# Tuning a minibinder against an OmpA/MotB family protein

The target, an OmpA/MotB family protein from Flavobacteriaceae: MSNSEENLNMSIAETYVKINIDDNLLFKDSSYRVGSDADDILAKIAEVAKSEPSLEVMVEGHTDSRTMKKDSYIIDNWDLSARRSAAIVRRLQDKFGVSPDQLIVAGRSSYDPVAPNDTKENMAKNRRTQIVIMPNLDKFFALLGEEE

The starting design, a 93-residue minibinder: QRPYRVFRFDDDRDRRDRRGGGSSDEEREKYRRIIEALYRLVEALLNGEDADKNTIEFSEAIFEFLEERVKKNPDLSHLVEKLELALEKKRRQ

Predicted starting complex, target first:
Amino acid sequence: MSNSEENLNMSIAETYVKINIDDNLLFKDSSYRVGSDADDILAKIAEVAKSEPSLEVMVEGHTDSRTMKKDSYIIDNWDLSARRSAAIVRRLQDKFGVSPDQLIVAGRSSYDPVAPNDTKENMAKNRRTQIVIMPNLDKFFALLGEEE
Amino acid sequence: QRPYRVFRFDDDRDRRDRRGGGSSDEEREKYRRIIEALYRLVEALLNGEDADKNTIEFSEAIFEFLEERVKKNPDLSHLVEKLELALEKKRRQ
Repeated sequence: MSNSEENLNMSIAETYVKINIDDNLLFKDSSYRVGSDADDILAKIAEVAKSEPSLEVMVEGHTDSRTMKKDSYIIDNWDLSARRSAAIVRRLQDKFGVSPDQLIVAGRSSYDPVAPNDTKENMAKNRRTQIVIMPNLDKFFALLGEEE
Repeated sequence: QRPYRVFRFDDDRDRRDRRGGGSSDEEREKYRRIIEALYRLVEALLNGEDADKNTIEFSEAIFEFLEERVKKNPDLSHLVEKLELALEKKRRQ
């Protein structure tokens, strides 16, 4: 295998721009219900996606380290982060018209913190959603083939 | 003050110290150009600014990267024409 061909997907995975958003802007309470206050930033993210159909937009959920309540219908922080991501993806698709072909749901639970989970302030920094915007060069190439 | 922050991949110190030879460094520079153009496009759109110029610059960075790869493969020579035509269309908008 040649090194250049072997590394195509790895190089693309390293080619991104991230938007880090505090979850208190996006969600009501400590749930996964997307609030109307989120629509301003989500509309702008949708404009990014629509401006370049070859872009992928991955919504990556993150939590703090606190565990779910025993009787919660949300199983754990993996579940919460994934549900939050899916809710954002649905809003981008359904309200703002982003193509589902551009959207990716991801969840990291509490295992990628940006601060220690030791104070309320630090835990709040970890409760965030990252919008990862990545060019997909294979998709760019395929879209050129469709012109005509 | 915005409640969100925008990062690029190359804000990571580990990426800046990537070990590699000459062709790897040249490819990395082309990815860096794509990242930079994408960053400017994203910032313009997040600020509600006209991003037409940034969209063209982003497409140019990708076209330069793809053109080299397509030229190395004779079976794909017709796609060089499509790349050039698509870029011309964007520039004329």

The site combines strands carrying target Val17, Ile19, Leu55 and Ile133 with a helix carrying Leu137, Phe140, Phe141 and Leu144. Lys44, Ser51 and Glu52 supply polar groups. The binder meets this surface with its N-terminal loop and helices 2, 3 and 4.

All structures and binding changes here are computed, not measured. Each step mutates the reference, the best design so far, and is compared with it.

## The target's strands and Leu137

The first step is E27Q+L38E+Y39D, in binder helix 2. Glu27 has no steady contact, Leu38 packs against target Val17, Leu55 and Ile133, and Tyr39 rests on Val17. Would you expect affinity to go up or down?

Far down, the prediction says, with no convincing bound structure. Pressing two carboxylates against hydrophobic strands is probably costly, though no single mutation can take the blame.

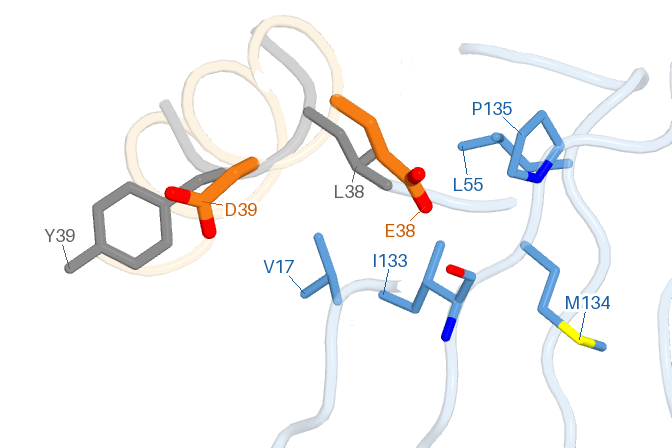
L38E and Y39D near target Val17, Leu55 and Ile133, with old side chains in gray, new ones in orange and target residues in blue. Throughout, dashed lines are the polar contacts of just the one model drawn; the text counts only contacts that most of the models share.

Phe65, in binder helix 3, leans on target Leu137. True or false: the F65R variant and the reference bind about equally?

False; predicted binding is much worse, and the binder finds no reliable placement. A charged arginine is likely a poor substitute for an aromatic ring against leucine.

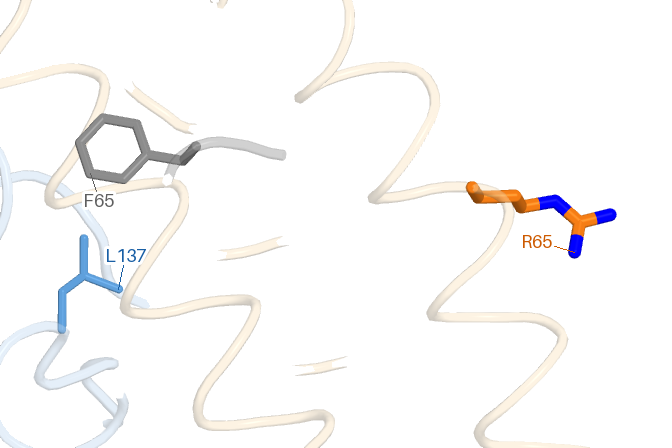
F65R beside target Leu137, overlaid on the reference pose.

In the binder's loop, Phe9 touches target Glu14 and Tyr16 and makes a backbone hydrogen bond with the latter. Would binding suffer with F9I?

No, it is predicted to hold steady. Ile9 still touches Tyr16, though the hydrogen bond and Glu14 contact go, and binder Ile35 picks up target Pro135. Neither the ring nor that bond seems essential. The reference stays.

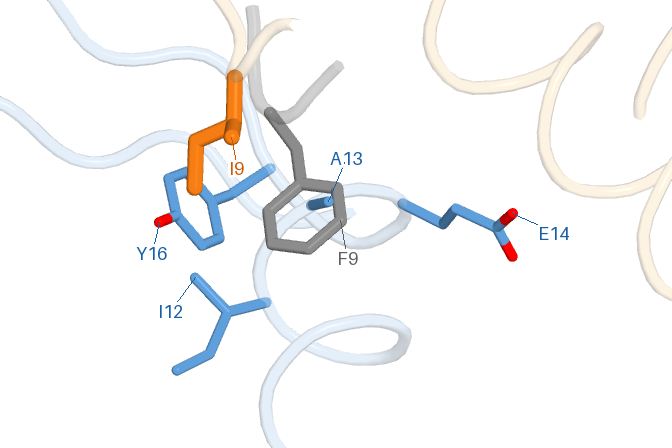
F9I near target Glu14 and Tyr16.

## Around Ser51, Thr15 and Glu52

Binder Thr55, in helix 3, only grazes target Ser51 and Glu52. Does the T55Y variant lose affinity?

No, predicted affinity is preserved. Tyr55 settles against Ser51 and the binder shifts: its Tyr31 gains target Thr15 and Leu137, while its Pro3 and Tyr4 lose contacts. These gains and losses may cancel, and the mutation is left behind.

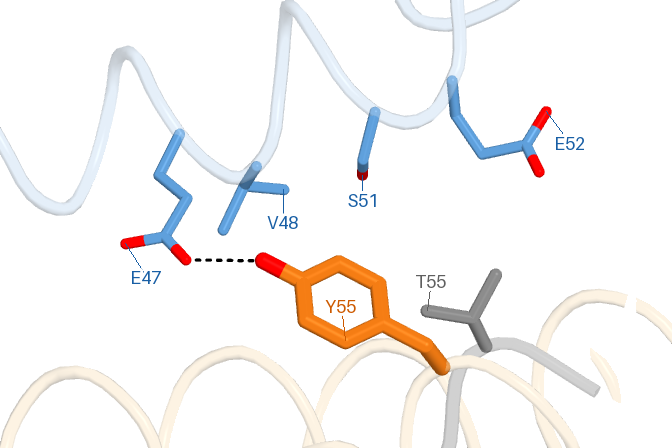
T55Y near target Ser51 and Glu52.

Tyr31, in binder helix 2, just brushes target Thr15. Would you rate Y31P as positive, negative or null for affinity?

Strongly negative, by the prediction, which yields no dependable complex. So light a contact hardly explains this. Proline may distort the helix here, or the tyrosine may support the binder's own fold.

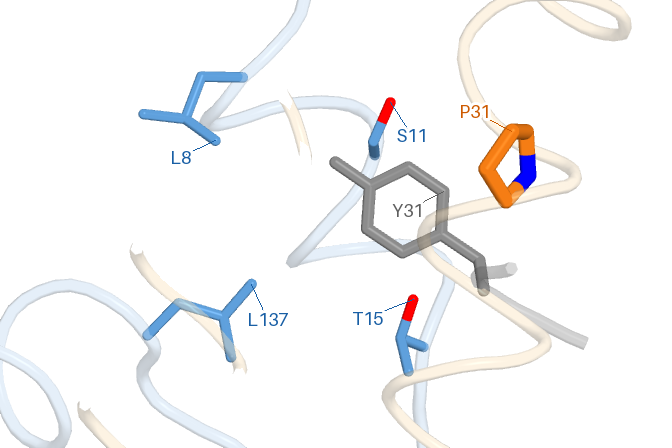
Y31P near target Thr15 and Leu137, overlaid on the reference pose.

Next comes Y31E+R69H+L85K. Besides Tyr31's light touch on target Thr15, it involves binder Arg69 and Leu85, neither in steady contact. Does binding survive intact?

No, it is predicted to weaken sharply, with no trustworthy docking. Both variants lacking Tyr31 fare badly, which hints that the ring matters, but the other two mutations could contribute here.

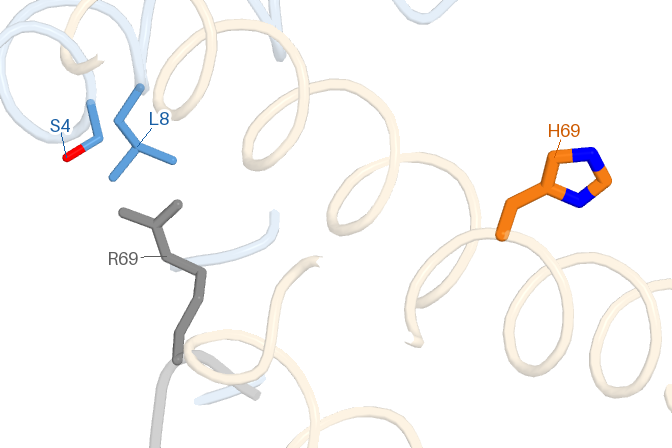
R69H near target Ser4 and Leu8.

A turn further along helix 2, binder Ile34 skims target Thr15 and Pro135. What is your guess for I34P, up or down?

Neither direction, the prediction suggests. Pro34 touches target Ile12, while binder Leu66 takes over Leu137 from Ile62 and Phe65. Proline is apparently tolerable at some points in this helix, perhaps because neighboring contacts can rearrange. The reference is unchanged.

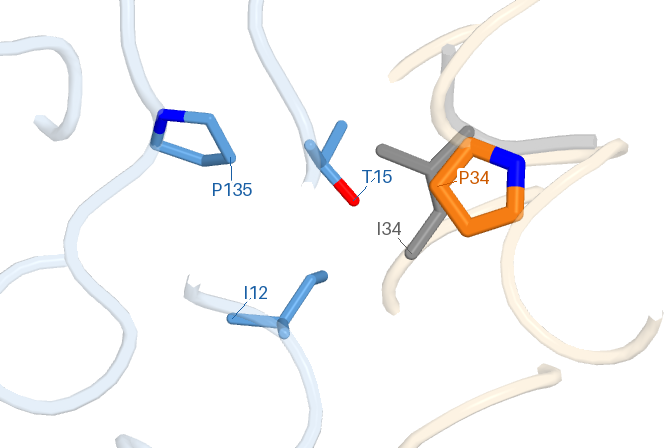
I34P near target Ile12, Thr15 and Pro135.

Binder Phe58, in helix 3, lies against target Glu52 and Leu55. Here is a claim: F58Y binds about as well as the reference. True or false?

True, as modelled. Tyr58 keeps both partners, and binder Leu45 adds target Glu47. The ring probably does the work and the hydroxyl adds little, so Phe58 stays.

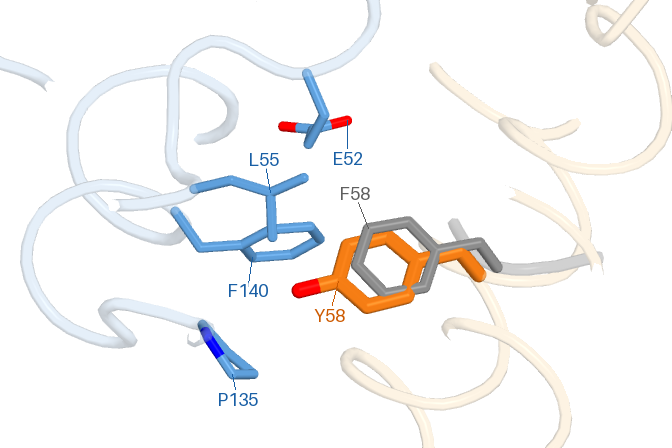
F58Y near target Glu52 and Leu55.

## The patch around Val17 and Leu55

F7E+V42D+L79N changes three parts of the binder. Phe7 touches target Lys18 and Asn20, with a backbone hydrogen bond to Lys18. Val42 sits on Val17, Ile19 and Ile133, and Leu79 on Phe141. Would binding suffer?

Yes, badly, according to the prediction, and no credible complex forms. Asp42 would have to shed its water against hydrocarbon side chains, a plausible cause, but the three polar substitutions cannot be separated.

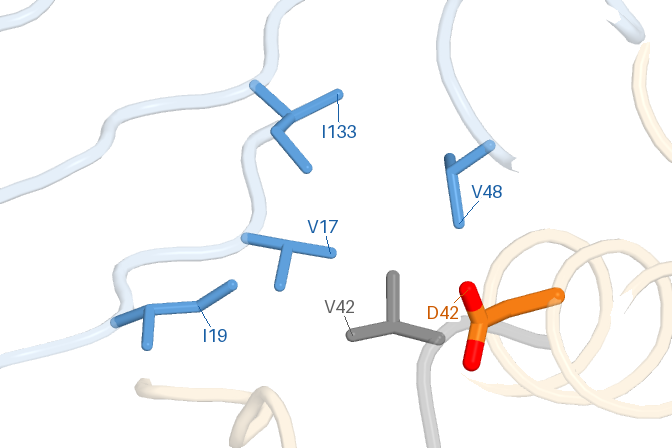
V42D near target Val17, Ile19, Val48 and Ile133.

Back at binder Phe58, with its contacts to target Glu52 and Leu55, does F58D lose affinity?

Yes, the predicted loss is large, and the binder's position becomes uncertain. Aspartate removes the ring that tyrosine preserves and puts a negative charge near Glu52. Both effects probably hurt.

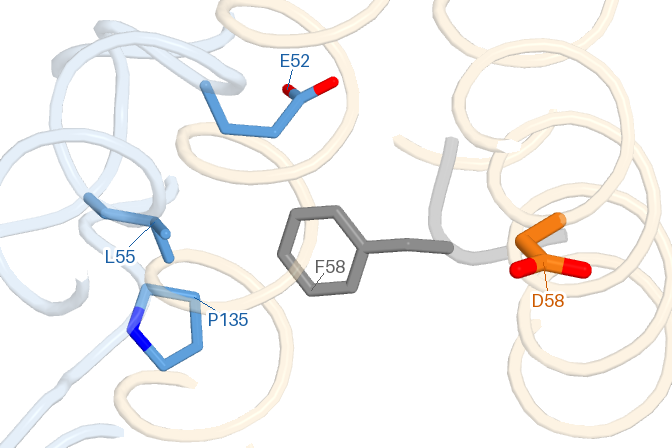
F58D near target Glu52 and Leu55, overlaid on the reference pose.

Binder Leu38 nestles among target Val17, Leu55 and Ile133. Is L38Y positive, negative or null?

Very negative in the prediction, with no well-defined bound arrangement. Tyrosine is probably too bulky and its hydroxyl too polar. Together with the earlier Glu38 variant, this suggests a snug spot suited to an aliphatic side chain.

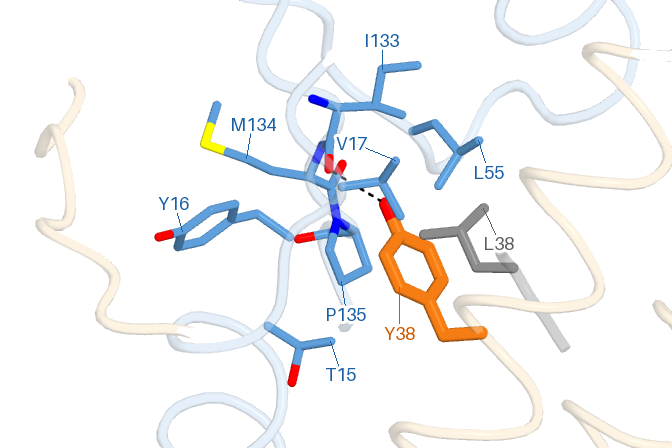
L38Y among target Val17, Leu55, Ile133 and Pro135.

## Along binder helices 2 and 3

The next step returns to binder Thr55, at the fringe of target Ser51 and Glu52. Does binding survive T55I intact?

Yes, and it is predicted to improve, making this the new reference. Ile55 itself only grazes Ser51. The binder shifts, bringing its Tyr31 onto target Thr15 and Leu137 and moving its Tyr4 from Ile19 and Ile41 to Ile104. T55Y produces some of the same changes without a gain, so the contacts leave the advantage unexplained.

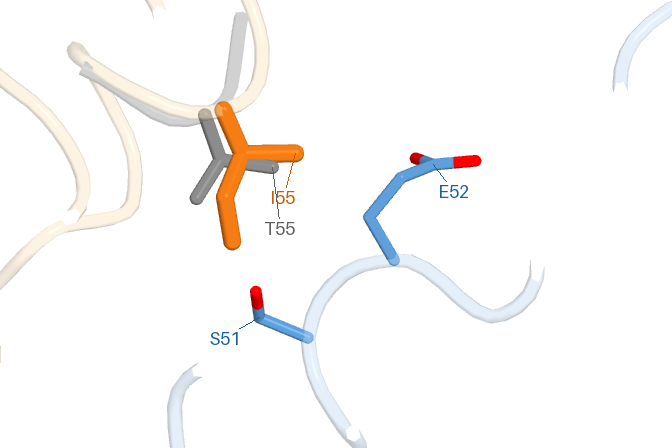
T55I near target Ser51 and Glu52.

In this reference, binder Leu66 rests on target Phe141. Do you think L66A pushes affinity up or down?

Neither, going by the prediction. Ala66 reaches both Phe140 and Phe141 as the binder moves. Its Ile34, Leu46 and Ile62 gain contacts, but a salt bridge from its Arg28 to target Glu14 is among the losses. The trade looks even, and Leu66 stays.

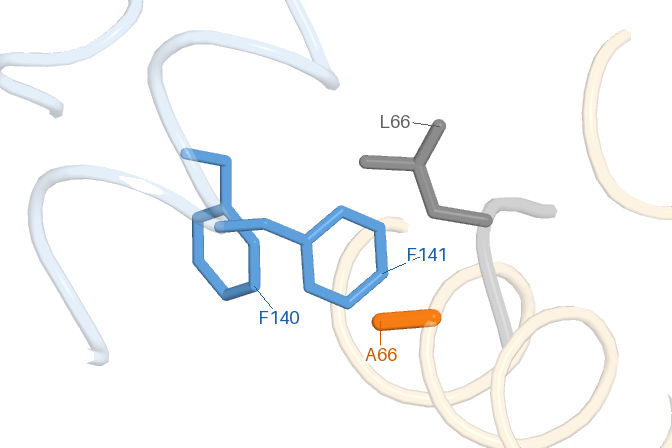
L66A near target Phe140 and Phe141, with the old binder overlaid on the new pose.

Now take D14R+Y39A+L87R. Binder Asp14 and Leu87 have no steady contacts, while Tyr39 now spans target Met10, Ser11, Ile12 and Val17. True or false: this variant and the reference bind about equally?

False; it is predicted to bind better, and all three mutations carry forward. Ala39 keeps only Ile12, and neither arginine holds on to the target. Elsewhere, binder Ser59 and Phe63 gain Phe140, and Phe63 also gains Leu144. A smaller residue 39 may let the helices reseat, but the credit belongs to the set.

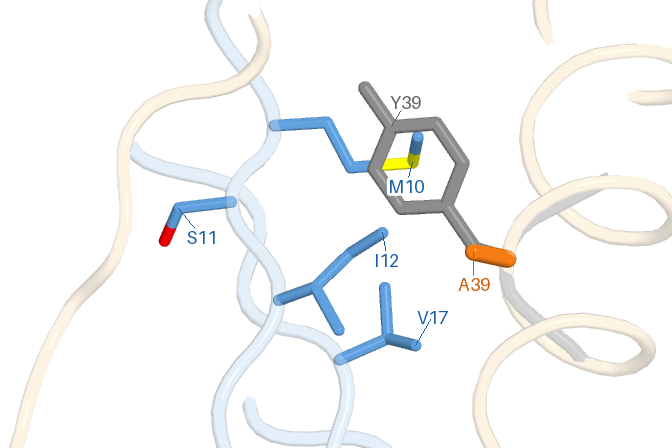
Y39A near target Met10, Ser11, Ile12 and Val17.

On this background, binder Leu66 makes only glancing contact with target Phe140 and Phe141. If L66A were made here, would binding suffer?

No, predicted binding improves, and the variant becomes the reference. Ala66 sits against both rings. With the shift, binder Arg69 reaches Phe141, Ile62 reaches Glu52 and Leu46 reaches Ile41, although Leu46's hydrogen bond to Lys44 is among the contacts lost. Alanine may let helix 3 approach more closely. Since the same mutation is neutral in the earlier design, its value seems to depend on the surrounding residues.

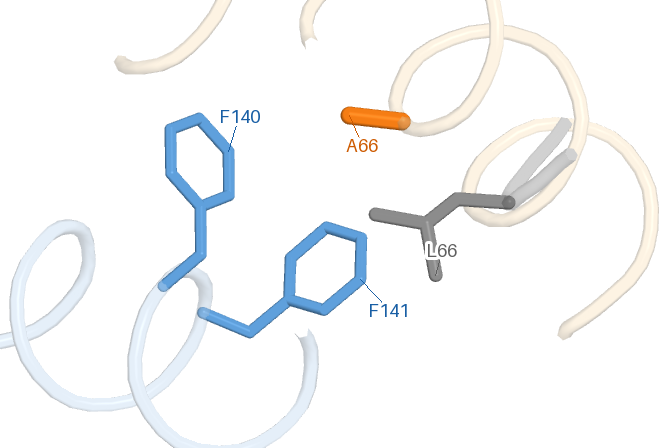
L66A near target Phe140 and Phe141.

## The binder's loop and helix 4

In Y4I+E67F+K90R, binder Tyr4 starts out brushing target Tyr16, Glu67 has no steady partner, and Lys90 hydrogen-bonds to the backbone of Ser51. Does the variant lose affinity?

No, computed affinity is about the same. Ile4 meets target Leu8 and Met10, Arg90 forms a salt bridge with Glu52, and Phe67 stays uninvolved. As the pose shifts, the loop gains backbone hydrogen bonds to Met10 and Ile12, but binder Leu76 and Leu79 leave Phe141. The changes may offset one another, and none is kept.

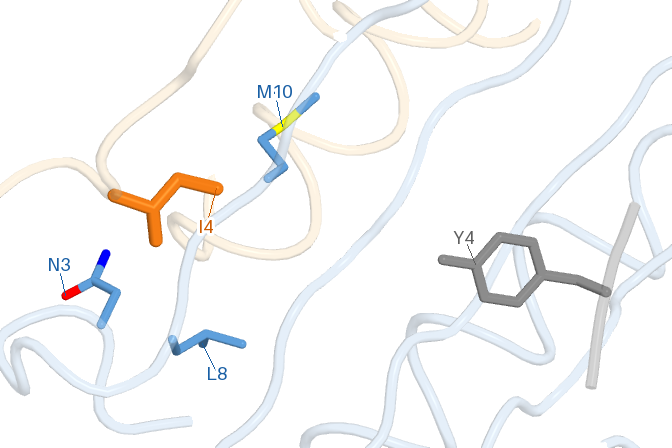
Y4I near target Leu8 and Met10, with the old binder overlaid on the new pose.

Binder Leu83, in helix 4, covers target Phe140 and Leu144. How would you rate L83Q: positive, negative or null?

Negative, most likely, as predicted binding drops. Gln83 loses Phe140 and scarcely reaches Leu144, and the binder shifts, trading contacts elsewhere. A polar amide probably covers this hydrophobic surface less well than leucine.

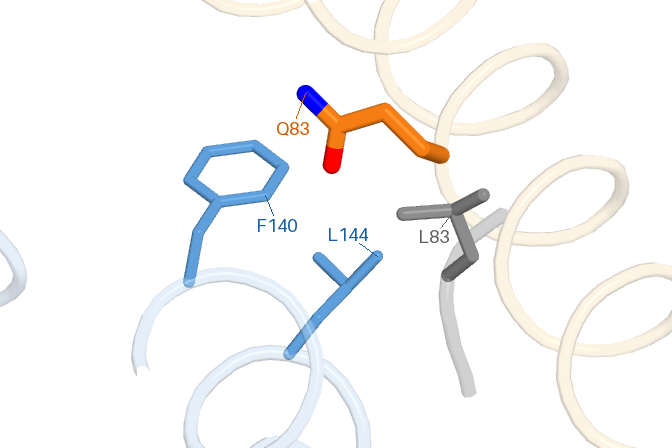
L83Q near target Phe140 and Leu144.

Consider Y4N+R8Q+I34F. Binder Tyr4 and Arg8 lightly touch target Tyr16 and Glu14 respectively, while Ile34 now sits on Pro135 and Leu137. Does binding come through intact?

No, it is predicted to weaken greatly. Asn4 and Gln8 have no steady contacts, and Phe34 keeps only Pro135. Binder Leu38 loses Pro135, and Leu79 loses Leu144. The larger ring may crowd helix 2, though the loop mutations could share responsibility.

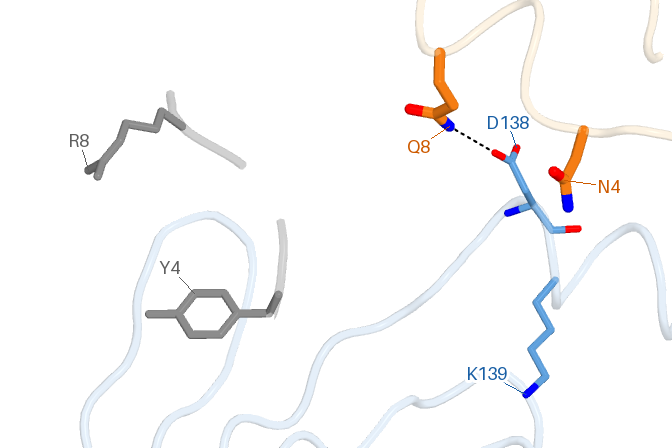
Y4N and R8Q, shown with target Asp138 and Lys139.

## What this target wants

The best design overall carries D14R+Y39A+T55I+L66A+L87R. It has a confidently modelled interface and is predicted to bind far better than the start.

Its sequence: QRPYRVFRFDDDRRRRDRRGGGSSDEEREKYRRIIEALARLVEALLNGEDADKNIIEFSEAIFEFAEERVKKNPDLSHLVEKLELAREKKRRQ

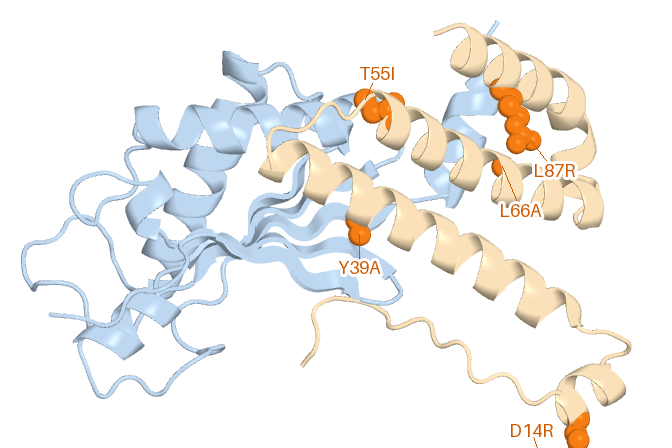
The final complex, with the target pale blue, the binder pale orange and the mutated side chains as orange spheres.

The predictions favor a binder that covers two hydrophobic surfaces. Against the target's strands, they favor aliphatic Leu38 and Val42 around Val17, and an aromatic ring at binder position 58, either phenylalanine or tyrosine, over Leu55 and Glu52. Along the target's helix, they favor Tyr31 and Phe65 at Leu137, and Leu83 at Phe140 and Leu144. Binder Phe63, Leu76 and Leu79 extend that cover, while Lys82 and Lys90 hydrogen-bond to the target's backbone at the edges.

Bigger is not always better. The predictions prefer isoleucine at 55, but alanine at 66 in the right background, and they accept alanine at 39 as part of a set. They disfavor charge at 58 or 65, tyrosine at 38, proline at 31 and glutamine at 83. Acidic residues at 38, 39 and 42 also look risky, although they appear only in combinations.